# Nanobody design against a DUF4440 domain-containing protein

The target is a DUF4440 domain-containing protein from Methanosarcinaceae.

Target sequence: MTTEDVLNTIENLSRQLQSAIGSQNTNEITKLYTENPKFLPRGGDIPQFDPLPENRWSKEYLSAYWEKVFRIPTMGCCKYIQRVNNIEVLGDVAYEIGTYHLAADTGVGEDLEEGAYFILWKKEDDQWKIAVHILNTGSSPKW

Starting nanobody, numbered sequentially along the chain: EVQLVESGGGVVQPGGSLRLSCVASRITDYIGAMAWYRQTPGNQRDWLATIGYSGYANYADSVKGRFTVSRDNAKNTVYLQMNSLRPEDTALYYCRDWGNDYWGQGTLVTVSS

Computed backbone of the complex, before any changes:
């Protein structure tokens, strides 16, 4: 698989992730991840005050996280947007770093969450999937 | 909306060199990863290179060693240095905001004797 093939695949999968979140389709979201994804979102006072749940390295945890996000009262229609800052292809793994933006589509938009992200892509059973996904939530990072 | 404008295209003899520029404007934050593509009539756009904000670059095998992508973040500009040009490099060259669907209008490179 060439570097171009990997970059094109990851670009397509990233669009699928954004579309699945935008349509609030948790089944389509979880299909994009490995069997035991390392998903680290920002919680309220997590990580220092709330222990991670026992099943945190699971698609069940990932699905539960997004379902909770979708129940936020201001989420009439949601947008999740990633803007890639750096991407490196390293054989059967690749990583990307960038900024993300989760907002309600209210005509003027209201940011619910934004920050930097890290994704490690890994080839699993000849398919590229998200193995690690970290959301470093906060004010918009200054680069 | 980010606006991308390519420049530096022209006519050059085989074996020659050109440097293309892509200037980004209407920026609300910063310019992240950027890419260069080229297109010949009747064909899809071919990916050439992607460069991250930090300067790390990925290259297509077809141009590796001949083309170098670089950037000047203070000027919001990305460059494509093209060396050892061949008639097969004749194309319309585009820059792209990687991961987003924002493209420039393109700059024409013609390699002919």
């Amino acid at each position: 698989m060439t570097t171009e093939d990997v970059l094109n695949t990851i670009e397509n999968l990233s669009r699928q992730l954004q579309s699945a979140i935008g349509s609030q389709n948790t089944n389509e979201i979880t299909k994009l991840y490995t069997e035991n994804p390392k998903f680290l979102p920002r919680g309220g006072d997590i990580p220092q005050f709330d222990p991670l749940p026992e099943n945190r390295w699971s698609k069940e945890y990932l699905s539960a996280y997004w379902e909770k996000v979708f129940r936020i009262p201001t989420m009439g229609c949601c947008k999740y947007i990633q803007r890639v800052n750096n991407i490196e292809v390293l054989g059967d793994v690749a990583y990307e770093i960038g900024t993300y933006h989760l907002a309600a589509d209210t005509g003027v938009g209201e940011d619910l969450e934004e920050g930097a992200y890290f994704i490690l892509w890994k080839k699993e059973d000849d398919q590229w999937k998200i193995a690690v996904h970290i959301l470093n939530t906060g004010s918009s990072p200054k680069w | 909306e980010v606006q991308l404008v390519e420049s530096g295209g022209g006519v050059v003899q085989p074996g020659g060199s050109l440097r293309l520029s892509c200037v980004a404007s209407r920026i609300t934050d910063y310019i992240g990863a950027m890419a260069w593509y080229r297109q010949t009539p009747g064909n899809q756009r071919d990916w050439l290179a992607t460069i991250g904000y930090s300067g790390y670059a990925n290259y297509a095998d077809s141009v590796k060693g001949r083309f170098t992508v670089s950037r000047d973040n203070a000027k919001n500009t990305v460059y494509l240095q093209m060396n050892s040009l061949r008639p097969e490099d004749t194309a319309l060259y585009y820059c792209r905001d990687w991961g987003n669907d924002y493209w420039g209008q393109g700059t024409l490179v013609t390699v002919s004797s």

All structures and outcomes here are computed rather than measured, and real binding may differ.

## 1. Y53R

The first candidate replaces Y53 in the binder's CDR2. The tyrosine packs against target N85 and W143, and its backbone hydrogen-bonds with N85 and N86.

The modelled interface improves, and this candidate becomes the parent, the best design so far, on which further mutations are made. R53 keeps the same contacts, so they do not explain the gain. Backbone bonds need no particular side chain, and arginine's long stem can plausibly pack where the ring did.

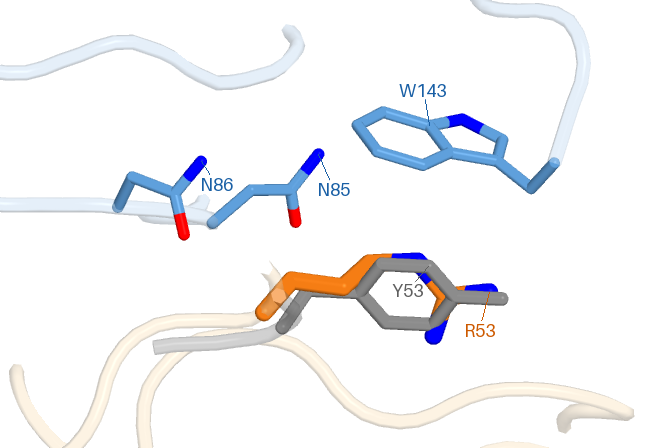
Y53R beside target N85, N86 and W143, with the old side chain in gray, the new one in orange and target residues in blue. Throughout, dashed lines are the polar contacts of just the one model drawn; only those that persist from model to model count as bonds in the text.

## 2. G32N + G52V

Two binder glycines gain side chains. G32 in CDR1 grazes target V84 and N85, while G52 in CDR2 grazes N85 and N86.

The modelled interface deteriorates sharply, with no reliable placement of the nanobody. Both glycines adjoin residues that bond to the target's backbone, so added atoms may obstruct that close approach. Either mutation could be responsible.

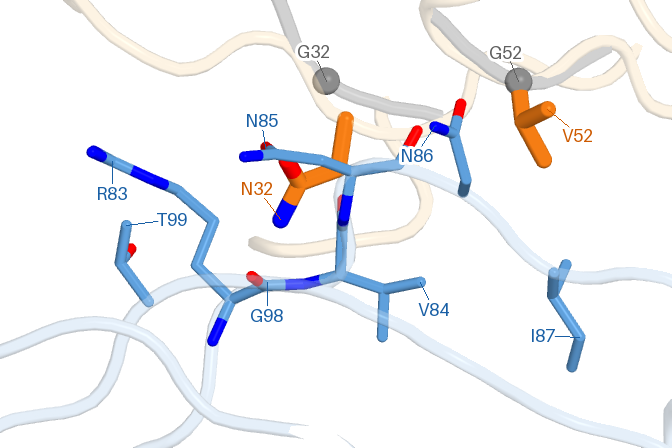
G32N + G52V laid onto the parent's pose, near target V84, N85 and N86.

## 3. T28S + A33P

Both mutations fall in CDR1. Binder T28 only brushes target R83, whereas A33 packs against V84 and shares a backbone hydrogen bond with it.

A large deterioration follows, and the model cannot settle on a binding mode. Proline lacks an amide hydrogen and restricts the backbone, so it could disrupt the pairing with V84. That makes A33P the likelier cause, although it is not tested alone.

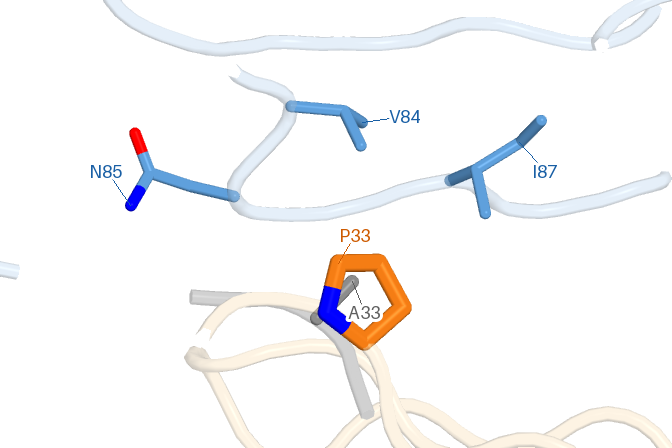
A33P with target V84, N85 and I87.

## 4. T50G + Y56L

In the binder's CDR2, T50 makes marginal contact with target L7 and I87, and Y56 lies against E88.

The modelled interface deteriorates badly, leaving the complex uncertain. Glycine at 50 may open a gap beside two hydrophobic target residues and loosen the binder's own strand, but its effect cannot be separated from that of Y56L.

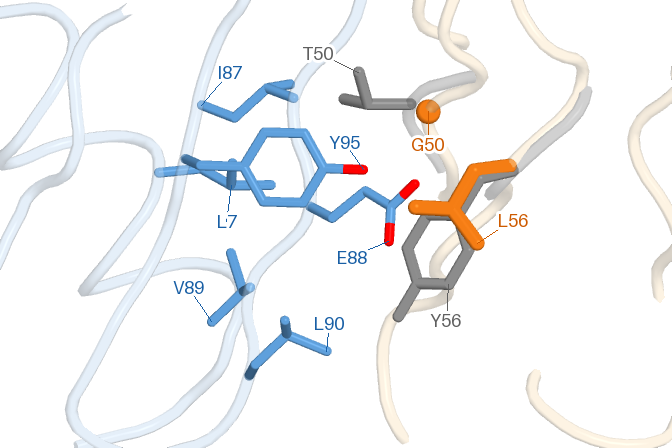
T50G + Y56L overlaid on the parent's pose, with target L7, I87 and E88.

## 5. Y56N + G99Y

Binder Y56, which rests on target E88, becomes a small amide. G99 in CDR3, just within reach of the target's helical E11 and R15, becomes aromatic.

Here the modelled interface deteriorates greatly, and no trustworthy pose emerges. A tyrosine may be too bulky beside the helix, or asparagine may suit position 56 poorly. The parent stays.

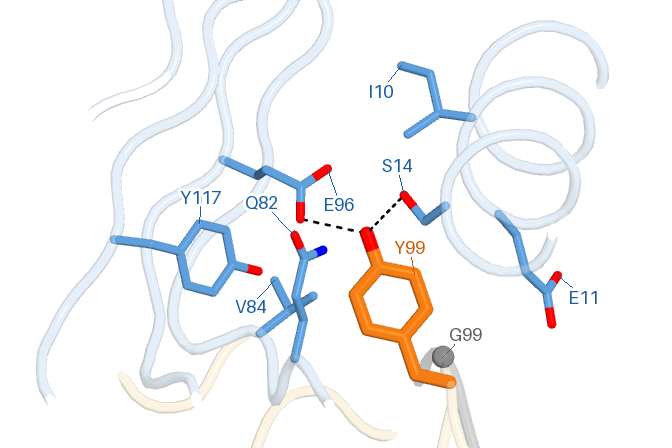
G99Y among target residues including E11, S14, Q82 and V84.

## 6. Y56G

This candidate removes the side chain of binder Y56, the ring that packs against target E88.

The modelled interface is essentially unchanged, and the parent keeps its tyrosine. G56 hardly reaches E88, so that packing appears dispensable. This shifts suspicion toward T50G and G99Y in the preceding pairs, though leucine or asparagine at 56 could have drawbacks that glycine lacks.

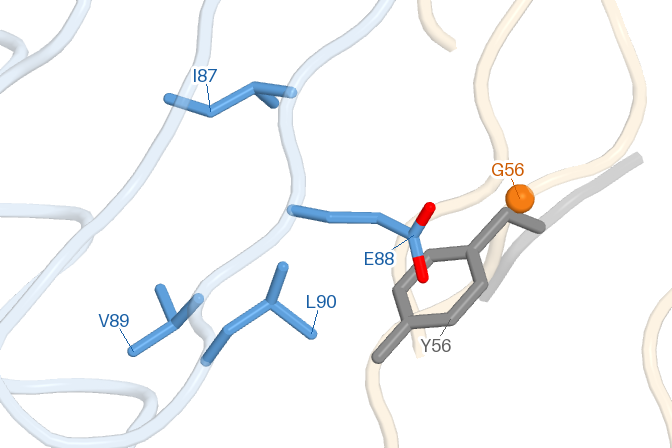
Y56G next to target I87, E88, V89 and L90.

## 7. G52W + R53E

Binder G52, in light contact with target N85 and N86, takes the largest side chain. R53, which packs against N85 and W143 and bonds through its backbone to N85 and N86, reverses its charge.

The result is a severe deterioration, with no dependable docking. Tryptophan probably cannot fit so close to the target strand. The charge reversal may also contribute.

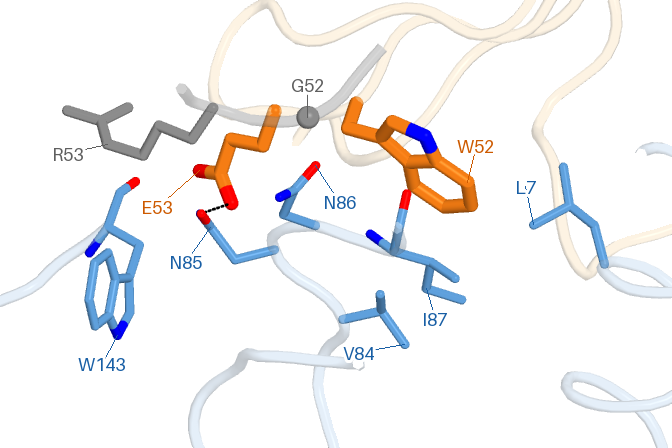
G52W + R53E with target residues including N85, N86 and W143.

## 8. G52A

A single methyl group is added to binder G52, where CDR2 skims target N85 and N86.

The modelled interface deteriorates steeply, and the nanobody's position becomes uncertain. This isolates position 52 and could account for the earlier results with valine and tryptophan. Either there is no room for a side chain, or the loop needs a backbone shape that favors glycine.

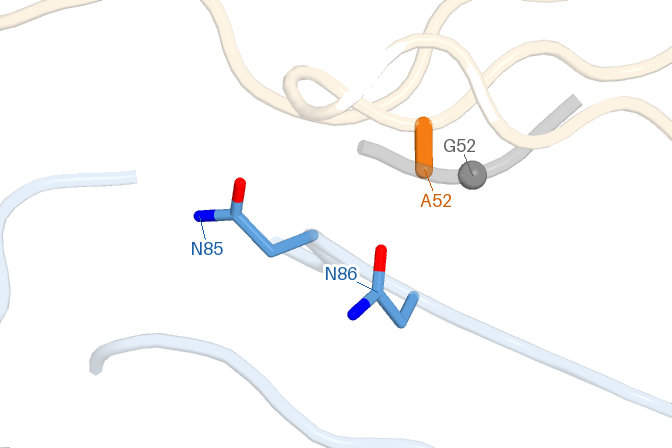
G52A beside target N85 and N86.

## 9. Y56M + G99S

Methionine replaces binder Y56, which lies on target E88, and serine replaces G99, which lightly touches E11 and R15.

The modelled interface deteriorates, though a pose is retained. M56 still packs against E88. S99 contacts target R83 and hydrogen-bonds to the backbone of V84, while binder W98 loses its packing against target I87. A shift in CDR3 may cost more than the new bond provides, but neither mutation is isolated.

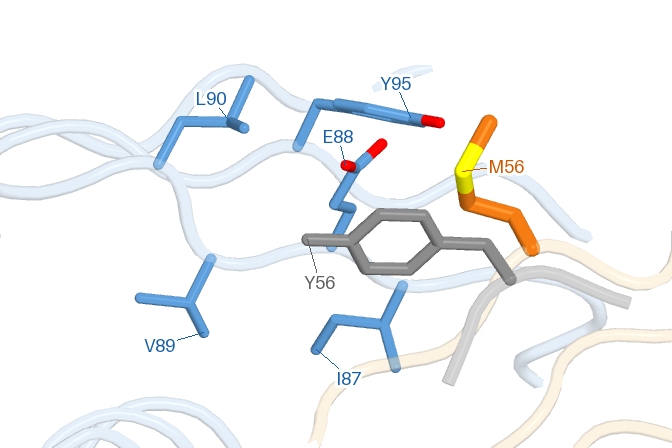
Y56M with target I87, E88, V89, L90 and Y95.

## 10. G52S + R96D

Binder G52, at the edge of target N85 and N86, becomes serine. R96 in CDR3, which forms a salt bridge with target E11 and sits near the like-charged R15, becomes aspartate.

The modelled interface deteriorates drastically, with no convincing arrangement of the two chains. Aspartate would forfeit the salt bridge and could repel E11. However, even alanine is poorly tolerated at 52, so G52S alone might explain the result.

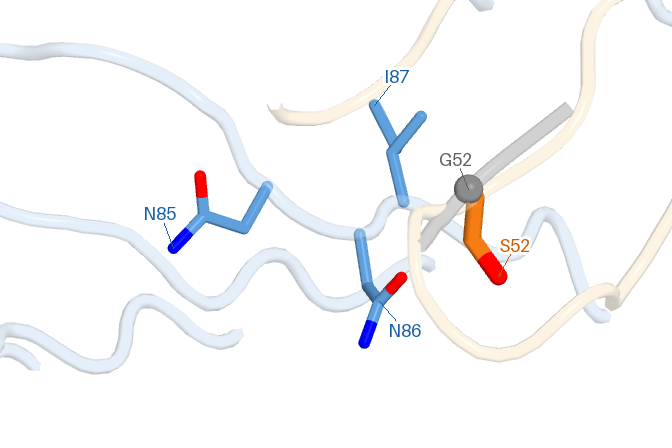
G52S placed on the parent's pose, near target N85, N86 and I87.

## 11. G32L

This mutation puts a branched hydrophobic side chain on binder G32, which makes slight contact with target V84 and N85.

Again the deterioration is large, and the model finds no reliable pose. Although target V84 is hydrophobic, leucine may crowd the strand or distort CDR1 beside the backbone bond made by binder A33.

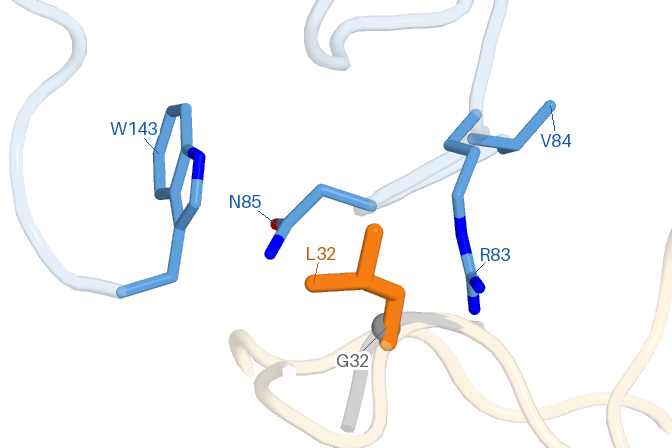
G32L with target R83, V84, N85 and W143.

## 12. G32S

The same binder glycine, brushing target V84 and N85, now becomes a small polar residue.

The modelled interface deteriorates markedly, leaving the binding mode unresolved. Since serine and leucine each do this alone, the problem is probably the loss of glycine itself, with its compactness and backbone freedom.

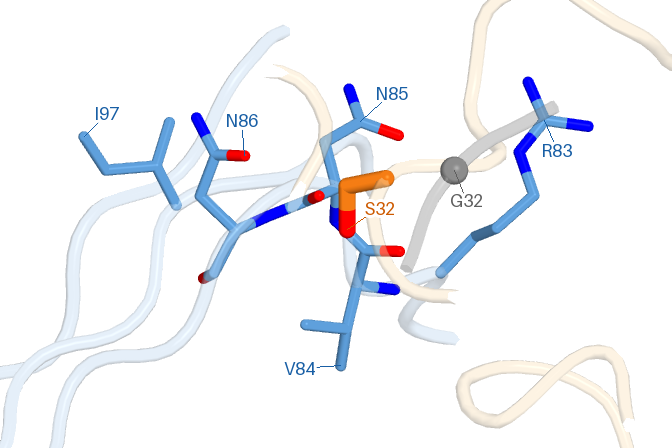
G32S superimposed on the parent's pose, near target R83, V84 and N85.

## 13. G32T + Y56N

Threonine replaces binder G32 next to target V84 and N85, and asparagine replaces Y56 against E88.

The modelled interface deteriorates heavily, and no credible complex is predicted. This matches every other substitution at 32, so the candidate says little about Y56N.

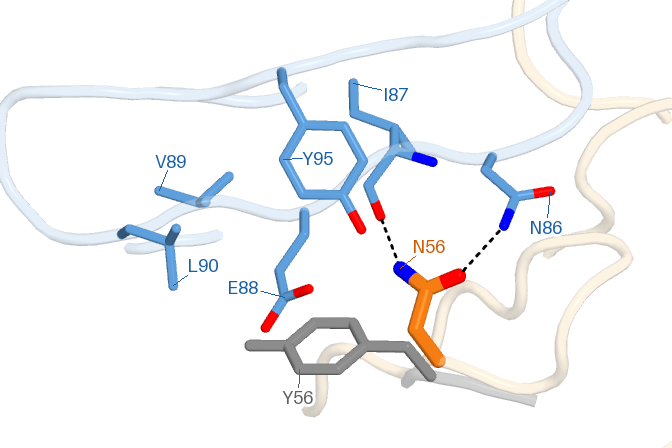
Y56N amid target residues including I87, E88 and V89.

## 14. Y30E + T50L

In the parent, binder Y30 in CDR1 packs against target N85 and W143. T50 in CDR2 scarcely reaches L7 and I87.

The modelled interface improves, and both mutations pass into the new parent. L50 packs against target I87, E30 only grazes R83 and W143, and binder R53 gains a hydrogen bond to N85. Leucine may fill hydrophobic space that threonine left open, while removing the tyrosine may give R53 better access to N85. The credit cannot be divided between the two mutations.

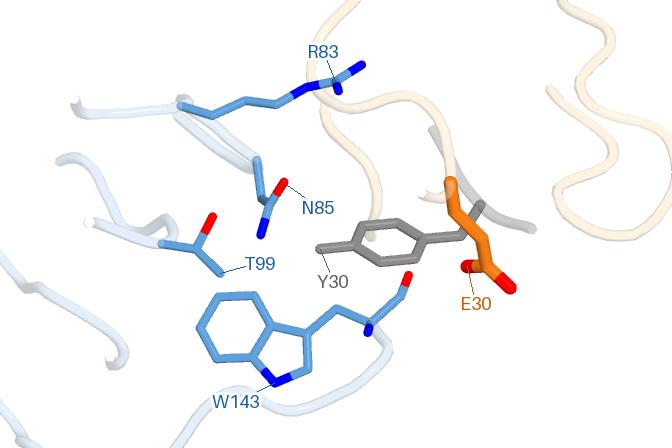
Y30E with target R83, N85, T99 and W143.

## 15. N58M

Binder N58 in CDR2 packs against target T3 and hydrogen-bonds to the backbone of I87. Methionine gives it a longer, nonpolar side chain.

With this change the modelled interface improves, and the mutation is kept. M58 packs against target L7, I87, E88 and V89, and framework residue W47 of the binder gains a hydrogen bond to target E4 involving the backbone. Covering this largely hydrophobic patch between helix and strand seems to outweigh the lost asparagine bond.

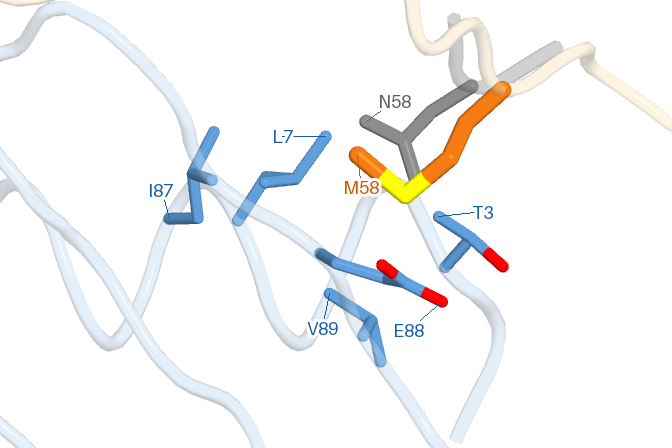
N58M with target T3, L7, I87, E88 and V89.

## What the predictions favor

The best design carries Y30E + T50L + Y53R + N58M. Its modelled interface is greatly improved over the start, although the prediction is only moderately confident.

Final sequence: EVQLVESGGGVVQPGGSLRLSCVASRITDEIGAMAWYRQTPGNQRDWLALIGRSGYAMYADSVKGRFTVSRDNAKNTVYLQMNSLRPEDTALYYCRDWGNDYWGQGTLVTVSS

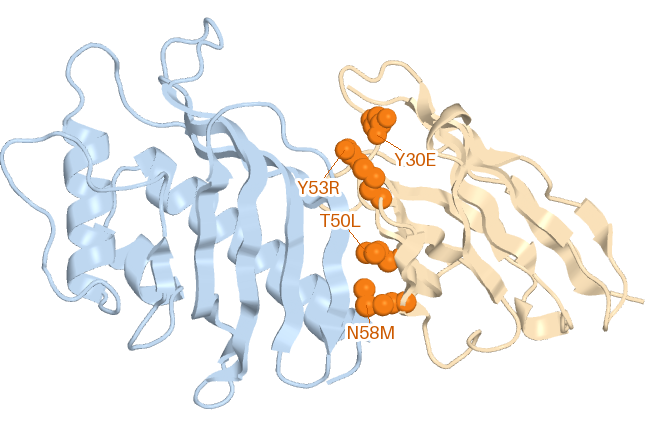
The whole final complex, with the target in pale blue, the binder in pale orange and side chains that differ from the start as orange spheres.

The predictions favor close backbone pairing with the target strand at V84 to N86, supplied by binder A33, R53 and S54. Arginine is preferred to tyrosine at 53, and S54 adds a further hydrogen bond to target N86. Nearby, binder positions 32 and 52 appear to need glycine, since even small replacements cause large deteriorations. Proline at 33 is also best avoided.

The target's hydrophobic surface around L7, V84, I87 and V89 favors substantial nonpolar side chains. Methionine at binder position 58 has direct support, while leucine at 50 is supported only together with Y30E. Binder W47 and W98 also cover this surface, and R96 pairs with target E11, though none of these three is tested alone.

Binder Y56 can lose its ring at little predicted cost, and the best design does without one at 30. On weaker evidence from paired mutations, the predictions discourage shrinking position 50, adding a side chain at 99, and placing acidic residues at 53 or 96.